The starting design was a 122-residue nanobody set against the helices and adjoining loops of an HTH cro/C1-type domain-containing protein from Bacteroidota. Every structure and binding effect described here was computed, and none was measured.

Target sequence: MSKIKYNRIKTVLTEADKKNSDLAKYMKVHVITVSNWCTNTNQPSIQDLFKIAKFVNKDVRQLLVSTRPNDKSEN

Starting nanobody: QVQLQESGGGLVQPGGSLTLSCAASGYTSGILDSGWFRQAPGKENEGVAAINIKSGSTTYADSVKGRFTISRDNAKDTVYLRMNSLKPEDTAIYYCASYARRRGSGGRIYYWGQGTQVTVSS

A model of the two together, with the target as the first chain:
Amino acid sequence: MSKIKYNRIKTVLTEADKKNSDLAKYMKVHVITVSNWCTNTNQPSIQDLFKIAKFVNKDVRQLLVSTRPNDKSEN
Amino acid sequence: QVQLQESGGGLVQPGGSLTLSCAASGYTSGILDSGWFRQAPGKENEGVAAINIKSGSTTYADSVKGRFTISRDNAKDTVYLRMNSLKPEDTAIYYCASYARRRGSGGRIYYWGQGTQVTVSS
Repeated sequence: MSKIKYNRIKTVLTEADKKNSDLAKYMKVHVITVSNWCTNTNQPSIQDLFKIAKFVNKDVRQLLVSTRPNDKSEN
Repeated sequence: QVQLQESGGGLVQPGGSLTLSCAASGYTSGILDSGWFRQAPGKENEGVAAINIKSGSTTYADSVKGRFTISRDNAKDTVYLRMNSLKPEDTAIYYCASYARRRGSGGRIYYWGQGTQVTVSS
């Protein structure tokens, strides 16, 4: 079982009042790439997570679903 | 697929140094980038450092810049975190992670080690 399955990028973009297109411009990727991250169709790389976290001014961990024993994913 | 094992943690005095290792085994040719995360008591996990396997490009959290260095040895499939000028605030469980292709599928997923404890205390 993977220890991390999903990202919270959609949630943190909304909290930061940022659009998918804003992140796409920052990351220098097509907006569809960001859309696929937000729907969890694809996952960003670890370095991409660091860049996204900087863009939204959050800790990298806030972009990921927890895998601690008491935070088991509800699949 | 990919297994990761951290080592090198321990107890060290403030101002001291440690080097953590993350040995990868299994389908290591599928690894695209790797990084270190840490979880301190009573806090959420945070990203520490990341390295692109192909390019060698590195990224650091602001809290560790200038003190920590991520590197890798391609021949040994091992990623290192050299930690200098350690502070009590660096006390945490440190986790290695890799972003990798799965063998026999088209997907990319994260793999995690089990963690190694670093304690900085007098």

Residues are numbered sequentially along each chain, without an antibody numbering scheme. The target's Ile46 lay at the centre of the site, surrounded by the binder's Asp33 in CDR1, Phe37 in the framework, Ala50 in CDR2, and Tyr99 and Tyr110 in CDR3. The two tyrosines hydrogen-bonded to the target backbone at Gln43 and Pro44 respectively, while Asp33 bonded to the target's Ser45 and the backbone of Ile46 and Gln47. Each step applied one or more replacements to the template, meaning the best design up to that point.

The first step put glycine in place of Asn52 in CDR2, and the predicted binding call was essentially no change. The asparagine had only grazed the target's Gln47. Glycine formed a backbone hydrogen bond to that residue, and the binder's Ser57 gained a bond to it too. These additions brought no evident benefit, so the template stayed as it was.

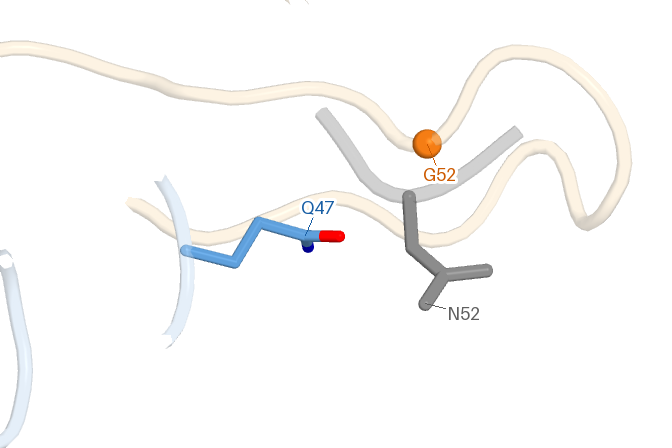
Glycine in place of Asn52 near the target's Gln47, with the old side chain in gray, the new residue in orange and the target in blue. Here and below, any dashes link polar atoms that lie close in one sampled model; the text counts only contacts that most of the models share.

Next came asparagine in place of both Ala50 and Ser57. This variant was dropped, as it was predicted to bind far worse. Ala50 had rested against the target's Ile46, Gln47 and Phe50, and the backbone of Ser57 had bonded to Gln47. The variant could not be placed reliably. A larger, polar residue may have suited the mostly hydrophobic surroundings of position 50 poorly, but neither replacement was tried alone.

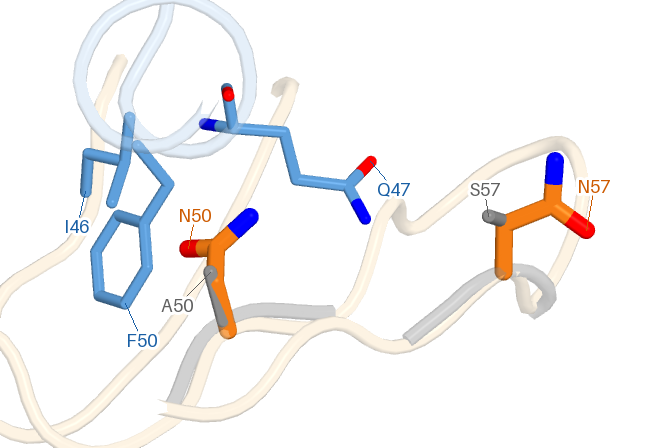
Asparagine in place of Ala50 and Ser57, laid onto the template's pose beside the target's Ile46, Gln47 and Phe50.

Carrying isoleucine in place of Gly35 in CDR1, the binder was expected to attach far less firmly. The glycine had made only marginal contact with the target's Ile46, and no dependable binding position emerged for the variant. Glycine has no side chain, so a branched residue probably needed room that was not there.

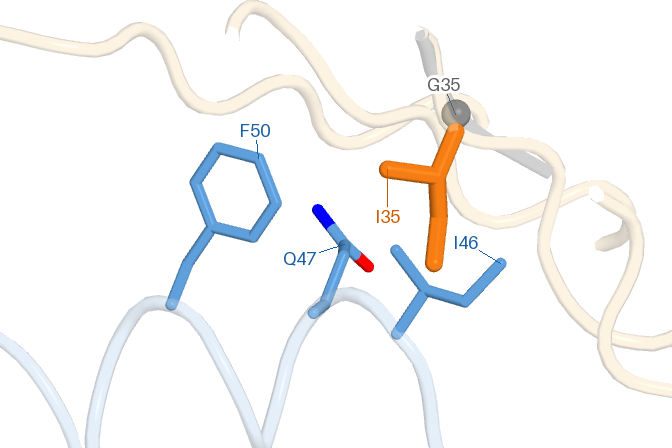
Isoleucine in place of Gly35, laid onto the template's pose beside the target's Ile46, Gln47 and Phe50.

For phenylalanine in place of Tyr99, the computed call was about even, and the tyrosine stayed. The ring still lay along the target's Gln43, Pro44, Ser45 and Ile46, but without a hydroxyl it lost the hydrogen bond to the Gln43 backbone. That bond apparently contributed little in this setting.

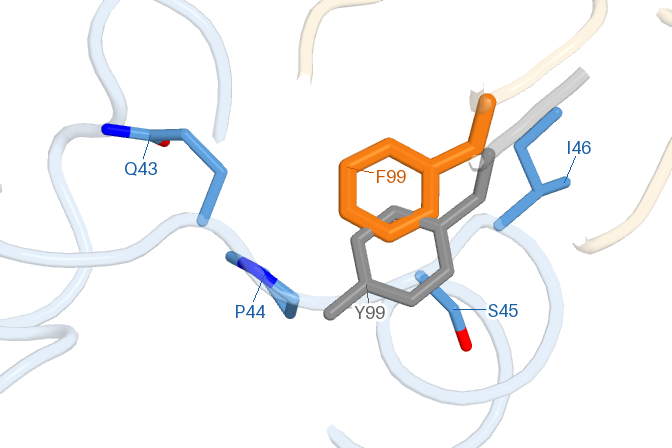
Phenylalanine in place of Tyr99, with the target's Gln43, Pro44, Ser45 and Ile46.

The variant with tyrosine in place of Asn52 and alanine in place of Ser98 was discarded, its modelled binding being much poorer. The original residues had only brushed the target, at Gln47 and Ile46 respectively, and the variant yielded no trustworthy complex. Such light contacts did not explain the loss, although crowding by the new ring was one possibility.

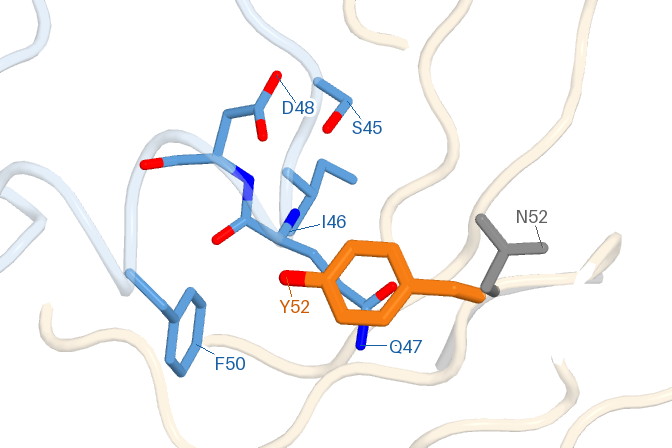
Tyrosine in place of Asn52, laid onto the template's pose beside the target's Ser45, Ile46, Gln47, Asp48 and Phe50.

With alanine in place of Arg108 in CDR3, the binder was predicted to hold more firmly, and this design became the template. The arginine had made no consistent contact with the target. Alanine just reached the target's Gln43, and the binder's Tyr110 gained contact with the target's Tyr6. Removing a long, charged side chain may have let the loop settle closer.

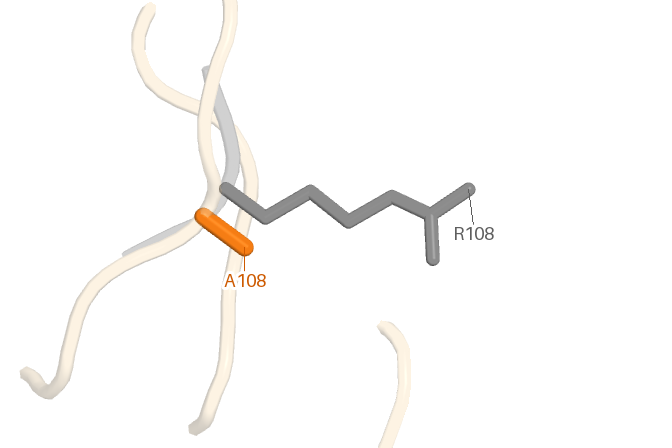
Alanine in place of Arg108, with no target residue near enough to be drawn.

The following step put arginine in place of Ser34 and leucine in place of Tyr110, and the predicted call was a large loss. Ser34 had scarcely met the target's Ile46, whereas Tyr110 had touched the target's Tyr6, Gln43, Ile46 and Leu49 and bonded to the Pro44 backbone. Leucine's side chain could not supply that bond, but without a reliable structure the loss could not be assigned to either replacement.

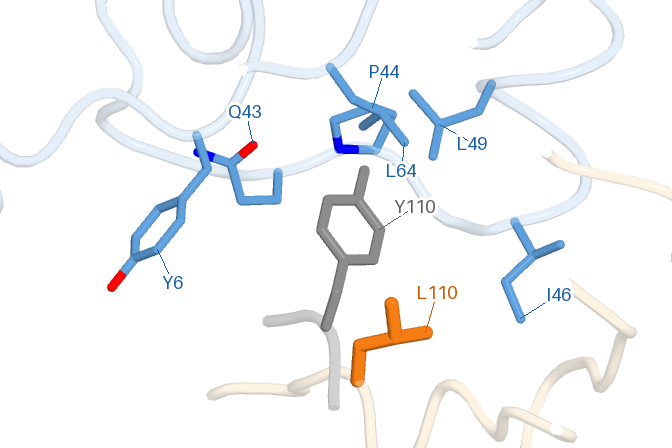
Leucine in place of Tyr110, with the target's Tyr6, Gln43, Pro44, Ile46, Leu49 and Leu64.

A variant with glutamine in place of Ser57 and lysine in place of Tyr110 was set aside, with far worse computed binding. Its position on the target was uncertain. Ser57 had bonded to the target's Gln47 through its backbone, which glutamine could in principle also do. Lysine would have brought a charge near the target's hydrophobic Ile46 and Leu49, a plausible but unproven cause.

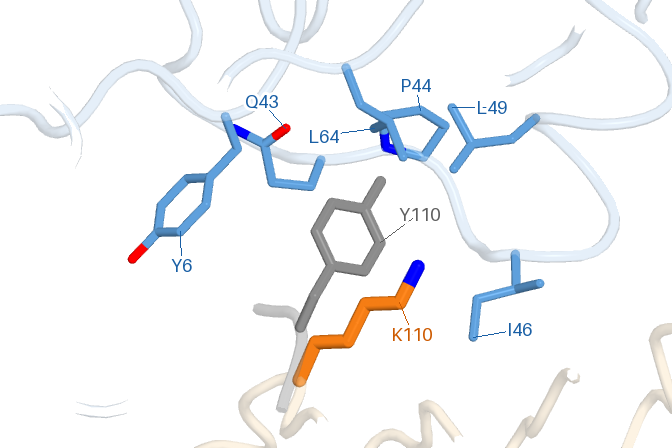
Lysine in place of Tyr110, laid onto the template's pose near target residues including Tyr6, Ile46 and Leu49.

Bearing leucine in place of both Tyr99 and Tyr110, the binder was expected to attach much more weakly. Leu99 only skimmed the target stretch from Gln43 to Ile46, while Leu110 sat against the target's Ile46, Leu49 and Leu64. Both tyrosine hydrogen bonds to the target backbone disappeared, the binder shifted, and its Asp33 lost the bond to the target's Ser45. The new hydrophobic contacts seemingly could not make up for the looser hold on that loop.

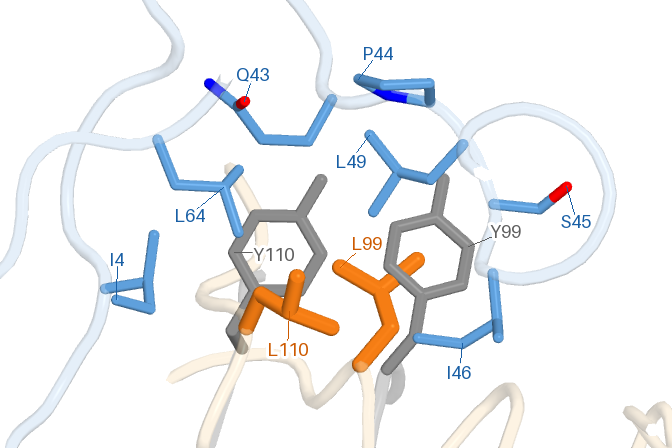
Leucine in place of Tyr99 and Tyr110, with target residues including Gln43, Pro44, Ile46, Leu49 and Leu64.

The predicted call for alanine in place of Tyr110 was no real change, and the template was retained. The ring's contacts and its bond to the target's Pro44 vanished, but the binder moved and Ala110 formed a backbone-to-backbone hydrogen bond with the target's Val65. In the framework, Phe37 gained contact with the target's Phe50 and Arg61, and Asn45 bonded to the target's Asp59. These gains appeared to offset both the missing ring and a weaker hold by the binder's Asp33. Loss of the tyrosine alone was therefore unlikely to explain the three preceding steps.

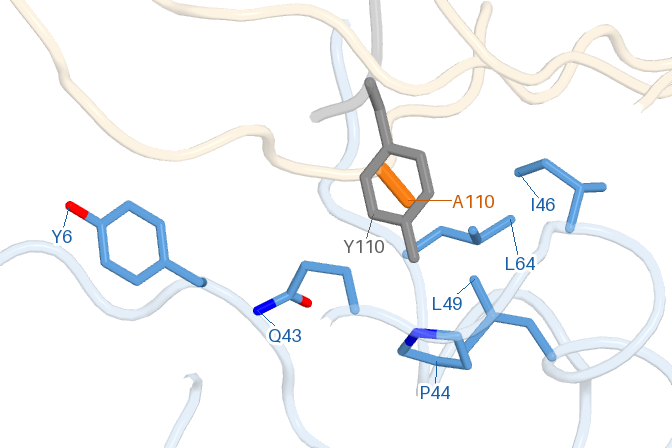
Alanine in place of Tyr110, with the target's Tyr6, Gln43, Pro44, Ile46, Leu49 and Leu64.

The variant with leucine in place of Ala97 and histidine in place of Arg102 was a keeper, predicted to bind better, and became the template. Ala97 had hardly reached the target's Ile46, but leucine pressed against both Ile46 and Val60. Position 102 made no lasting contact before or after. The binder shifted, its Phe37 leaving the target's Ile46 for Phe50 and Arg61, and its Asp33 giving up bonds to the target's Ser45 and Gln47. Better filling of a hydrophobic patch was a reasonable explanation, though the two replacements were never separated.

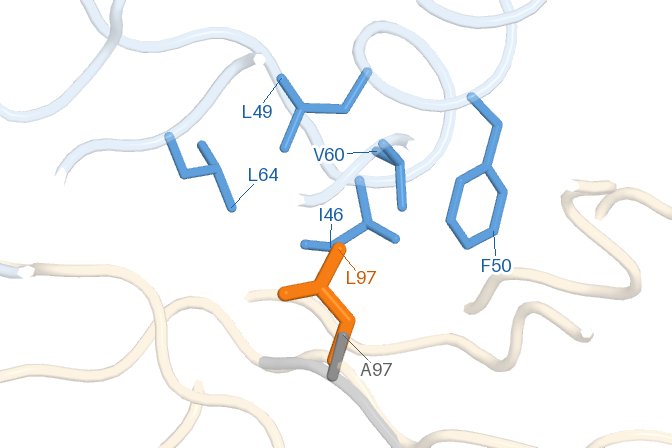
Leucine in place of Ala97, with the earlier binder laid onto the new pose beside the target's Ile46, Leu49, Phe50, Val60 and Leu64.

Given proline in place of Asp33 and threonine in place of Tyr110, the binder was modelled as holding far less firmly, and no credible arrangement was found. Asp33 had still bonded to the backbone of the target's Ile46, and Tyr110 to that of the target's Pro44. Aspartate suits the exposed backbone amides at the start of a helix, a role that proline's side chain cannot fill. Losing both bonds together may have been too costly.

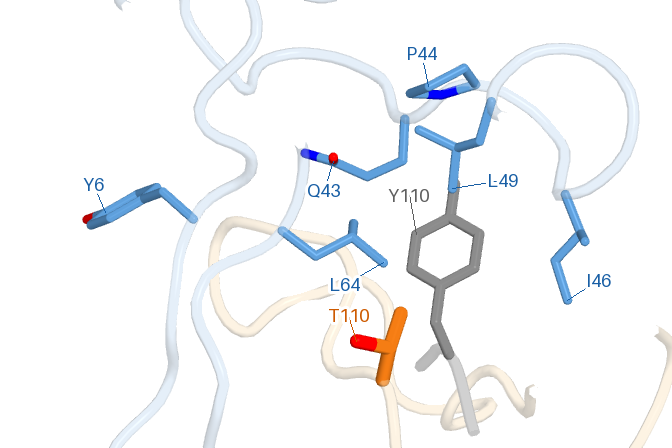
Threonine in place of Tyr110, with the target's Tyr6, Gln43, Pro44, Ile46, Leu49 and Leu64.

For asparagine in place of Ser34 with arginine in place of Tyr99, the computed call was a loss. Position 34 remained at the fringe of the target's Ile46. In this template Tyr99 had touched only the target's Gln43, whereas arginine bonded to the Gln43 backbone and ran along the loop to Ile46. The binder shifted, however: its framework gained contacts with the target's Asp59 but lost those with Val60, and its Tyr110 left the target's Ile46. Those losses may have outweighed the gains.

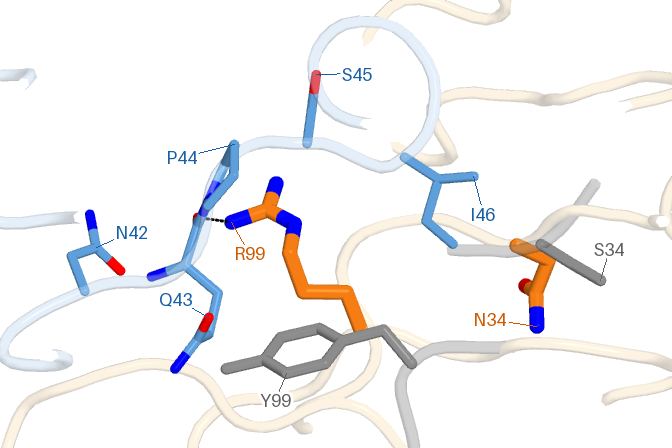
Arginine in place of Tyr99 and asparagine in place of Ser34, with the target's Asn42 through Ile46.

The next variant had arginine in place of Tyr99 and alanine in place of Tyr110. It was predicted to bind far better and was kept as the template. Arg99 lay against the target's Ser45 and Ile46 and took over the bond to the Pro44 backbone that Tyr110 had made, while Ala110 touched only the target's Leu64. Elsewhere in CDR3, His102 now leaned on and hydrogen-bonded to the target's Tyr6, and Ala108 settled against the target's Gln43.

Neither replacement had helped in its earlier setting, which suggested that they worked together. Removing the ring at 110 may have opened a path for the long arginine and let the loop approach the target more closely. The comparison was imperfect, since alanine had been tried on an older template and arginine alongside another replacement.

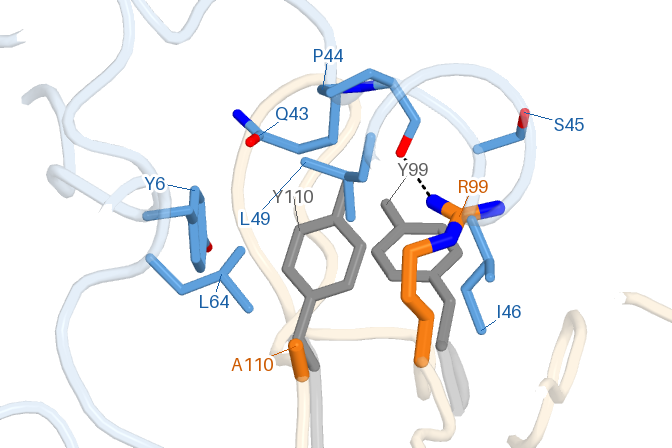
Arginine in place of Tyr99 and alanine in place of Tyr110, with target residues including Tyr6, Pro44, Ser45, Ile46 and Leu64.

Carrying phenylalanine in place of Leu97 and asparagine in place of Ser98, the binder was expected to attach far more loosely. Leu97 had by then nestled against the target's Ile46 and Phe50, with Ser98 just in reach of Ile46. No reliable complex emerged. A rigid ring may have overfilled the leucine's space, though the larger residue at 98 could also have been responsible.

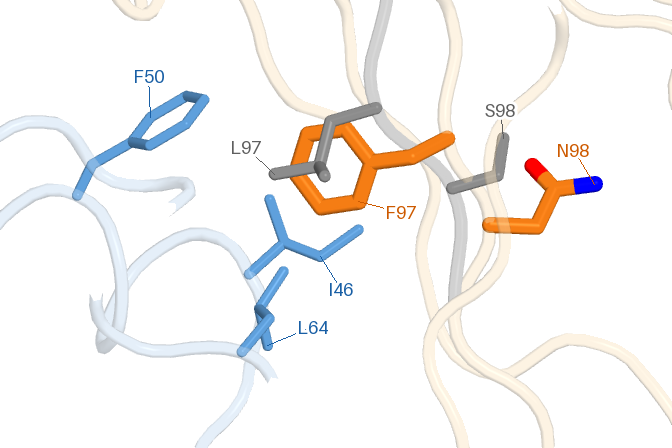
Phenylalanine in place of Leu97 and asparagine in place of Ser98, with the target's Ile46, Phe50 and Leu64.

The predicted call for threonine in place of Gly35 was a large loss. The glycine had again made only glancing contact with the target's Ile46, and the variant's placement was uncertain. A polar and a hydrophobic branched residue had now each failed here alone, pointing to a need for glycine's small size or backbone freedom.

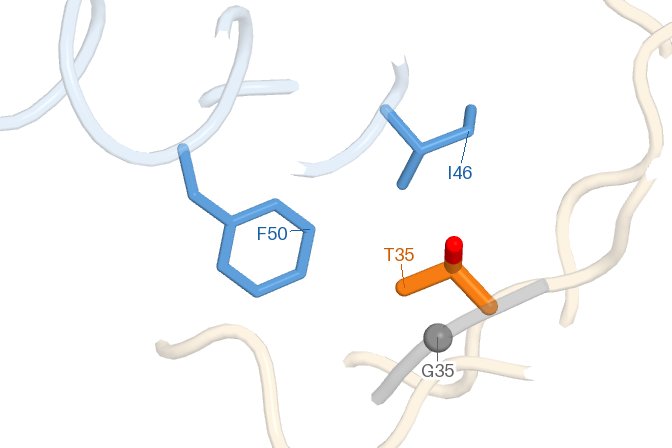
Threonine in place of Gly35, with the target's Ile46 and Phe50.

The variant with phenylalanine in place of Asp33 and isoleucine in place of His102 was dropped, with far worse predicted binding. Asp33 had bonded to the backbone of the target's Ile46, and His102 to the target's Tyr6. Neither hydrophobic side chain could make such a bond, which may explain why no convincing complex was found, though either replacement could have been the cause.

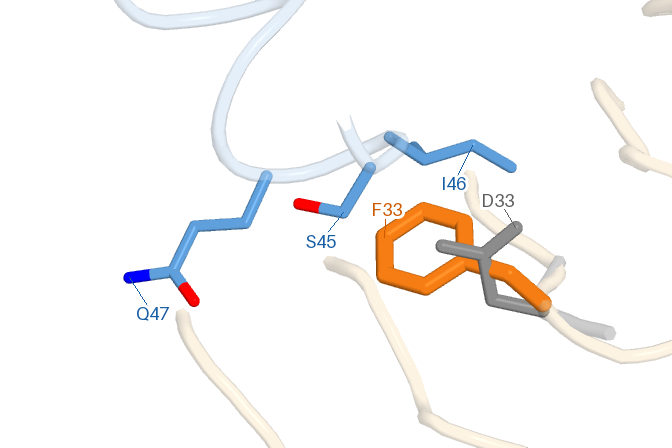
Phenylalanine in place of Asp33, laid onto the template's pose beside the target's Ser45, Ile46 and Gln47.

With leucine in place of Ser34 and threonine in place of Tyr111, the binder was expected to attach about as firmly as before, and the pair was not carried forward. Leu34 stayed at the edge of the target's Ile46, and threonine gave up the tyrosine's contact with the target's Thr67. That peripheral contact seemed dispensable.

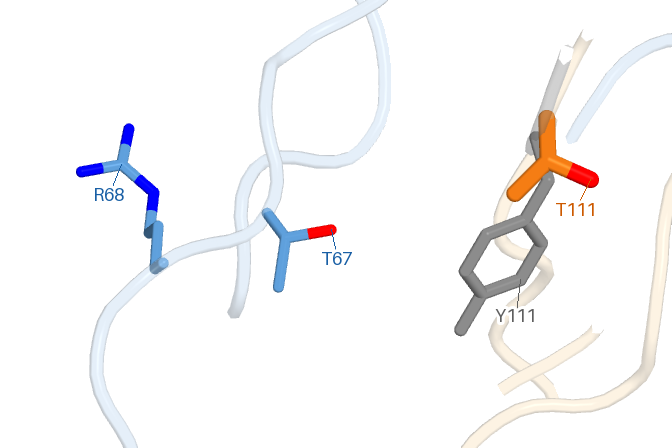
Threonine in place of Tyr111, with the target's Thr67 and Arg68.

The best design overall differed from the start at Leu97, Arg99, His102, Ala108 and Ala110, all in CDR3. It was predicted to bind far better than the starting nanobody, and its interface was modelled with confidence.

Final nanobody: QVQLQESGGGLVQPGGSLTLSCAASGYTSGILDSGWFRQAPGKENEGVAAINIKSGSTTYADSVKGRFTISRDNAKDTVYLRMNSLKPEDTAIYYCLSRARHRGSGGAIAYWGQGTQVTVSS

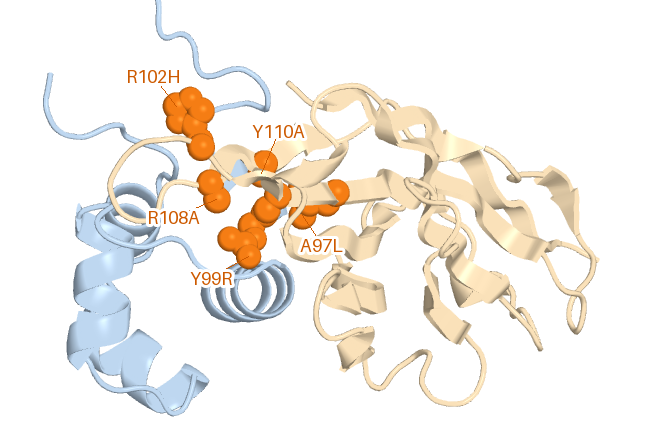
The whole final complex, with the target in pale blue, the binder in pale orange and the side chains that differ from the start as orange spheres.

The predictions favored a binder that enclosed the target's Ile46 and Phe50 while hydrogen-bonding to the backbone nearby. The binder's Phe37, Ala50 and Leu97 supplied the hydrophobic surface, and its Asp33 and Arg99 supplied the bonds, the arginine faring best with a small residue at 110. Around that core, the binder's His102 held the target's Tyr6, alanine was preferred to arginine at 108, and the framework's Asn45 and Trp112 met the target near Asp59 and Leu64 respectively.

The predictions argued most clearly against branched side chains at binder position 35. Paired replacements gave less certain warnings against losing the aspartate at 33, enlarging the residues at 50 or 52, or putting a ring at 97. Leucines at both 99 and 110 also fared badly, suggesting that the target's Gln43 to Ile46 stretch called for a side chain able to lie along it.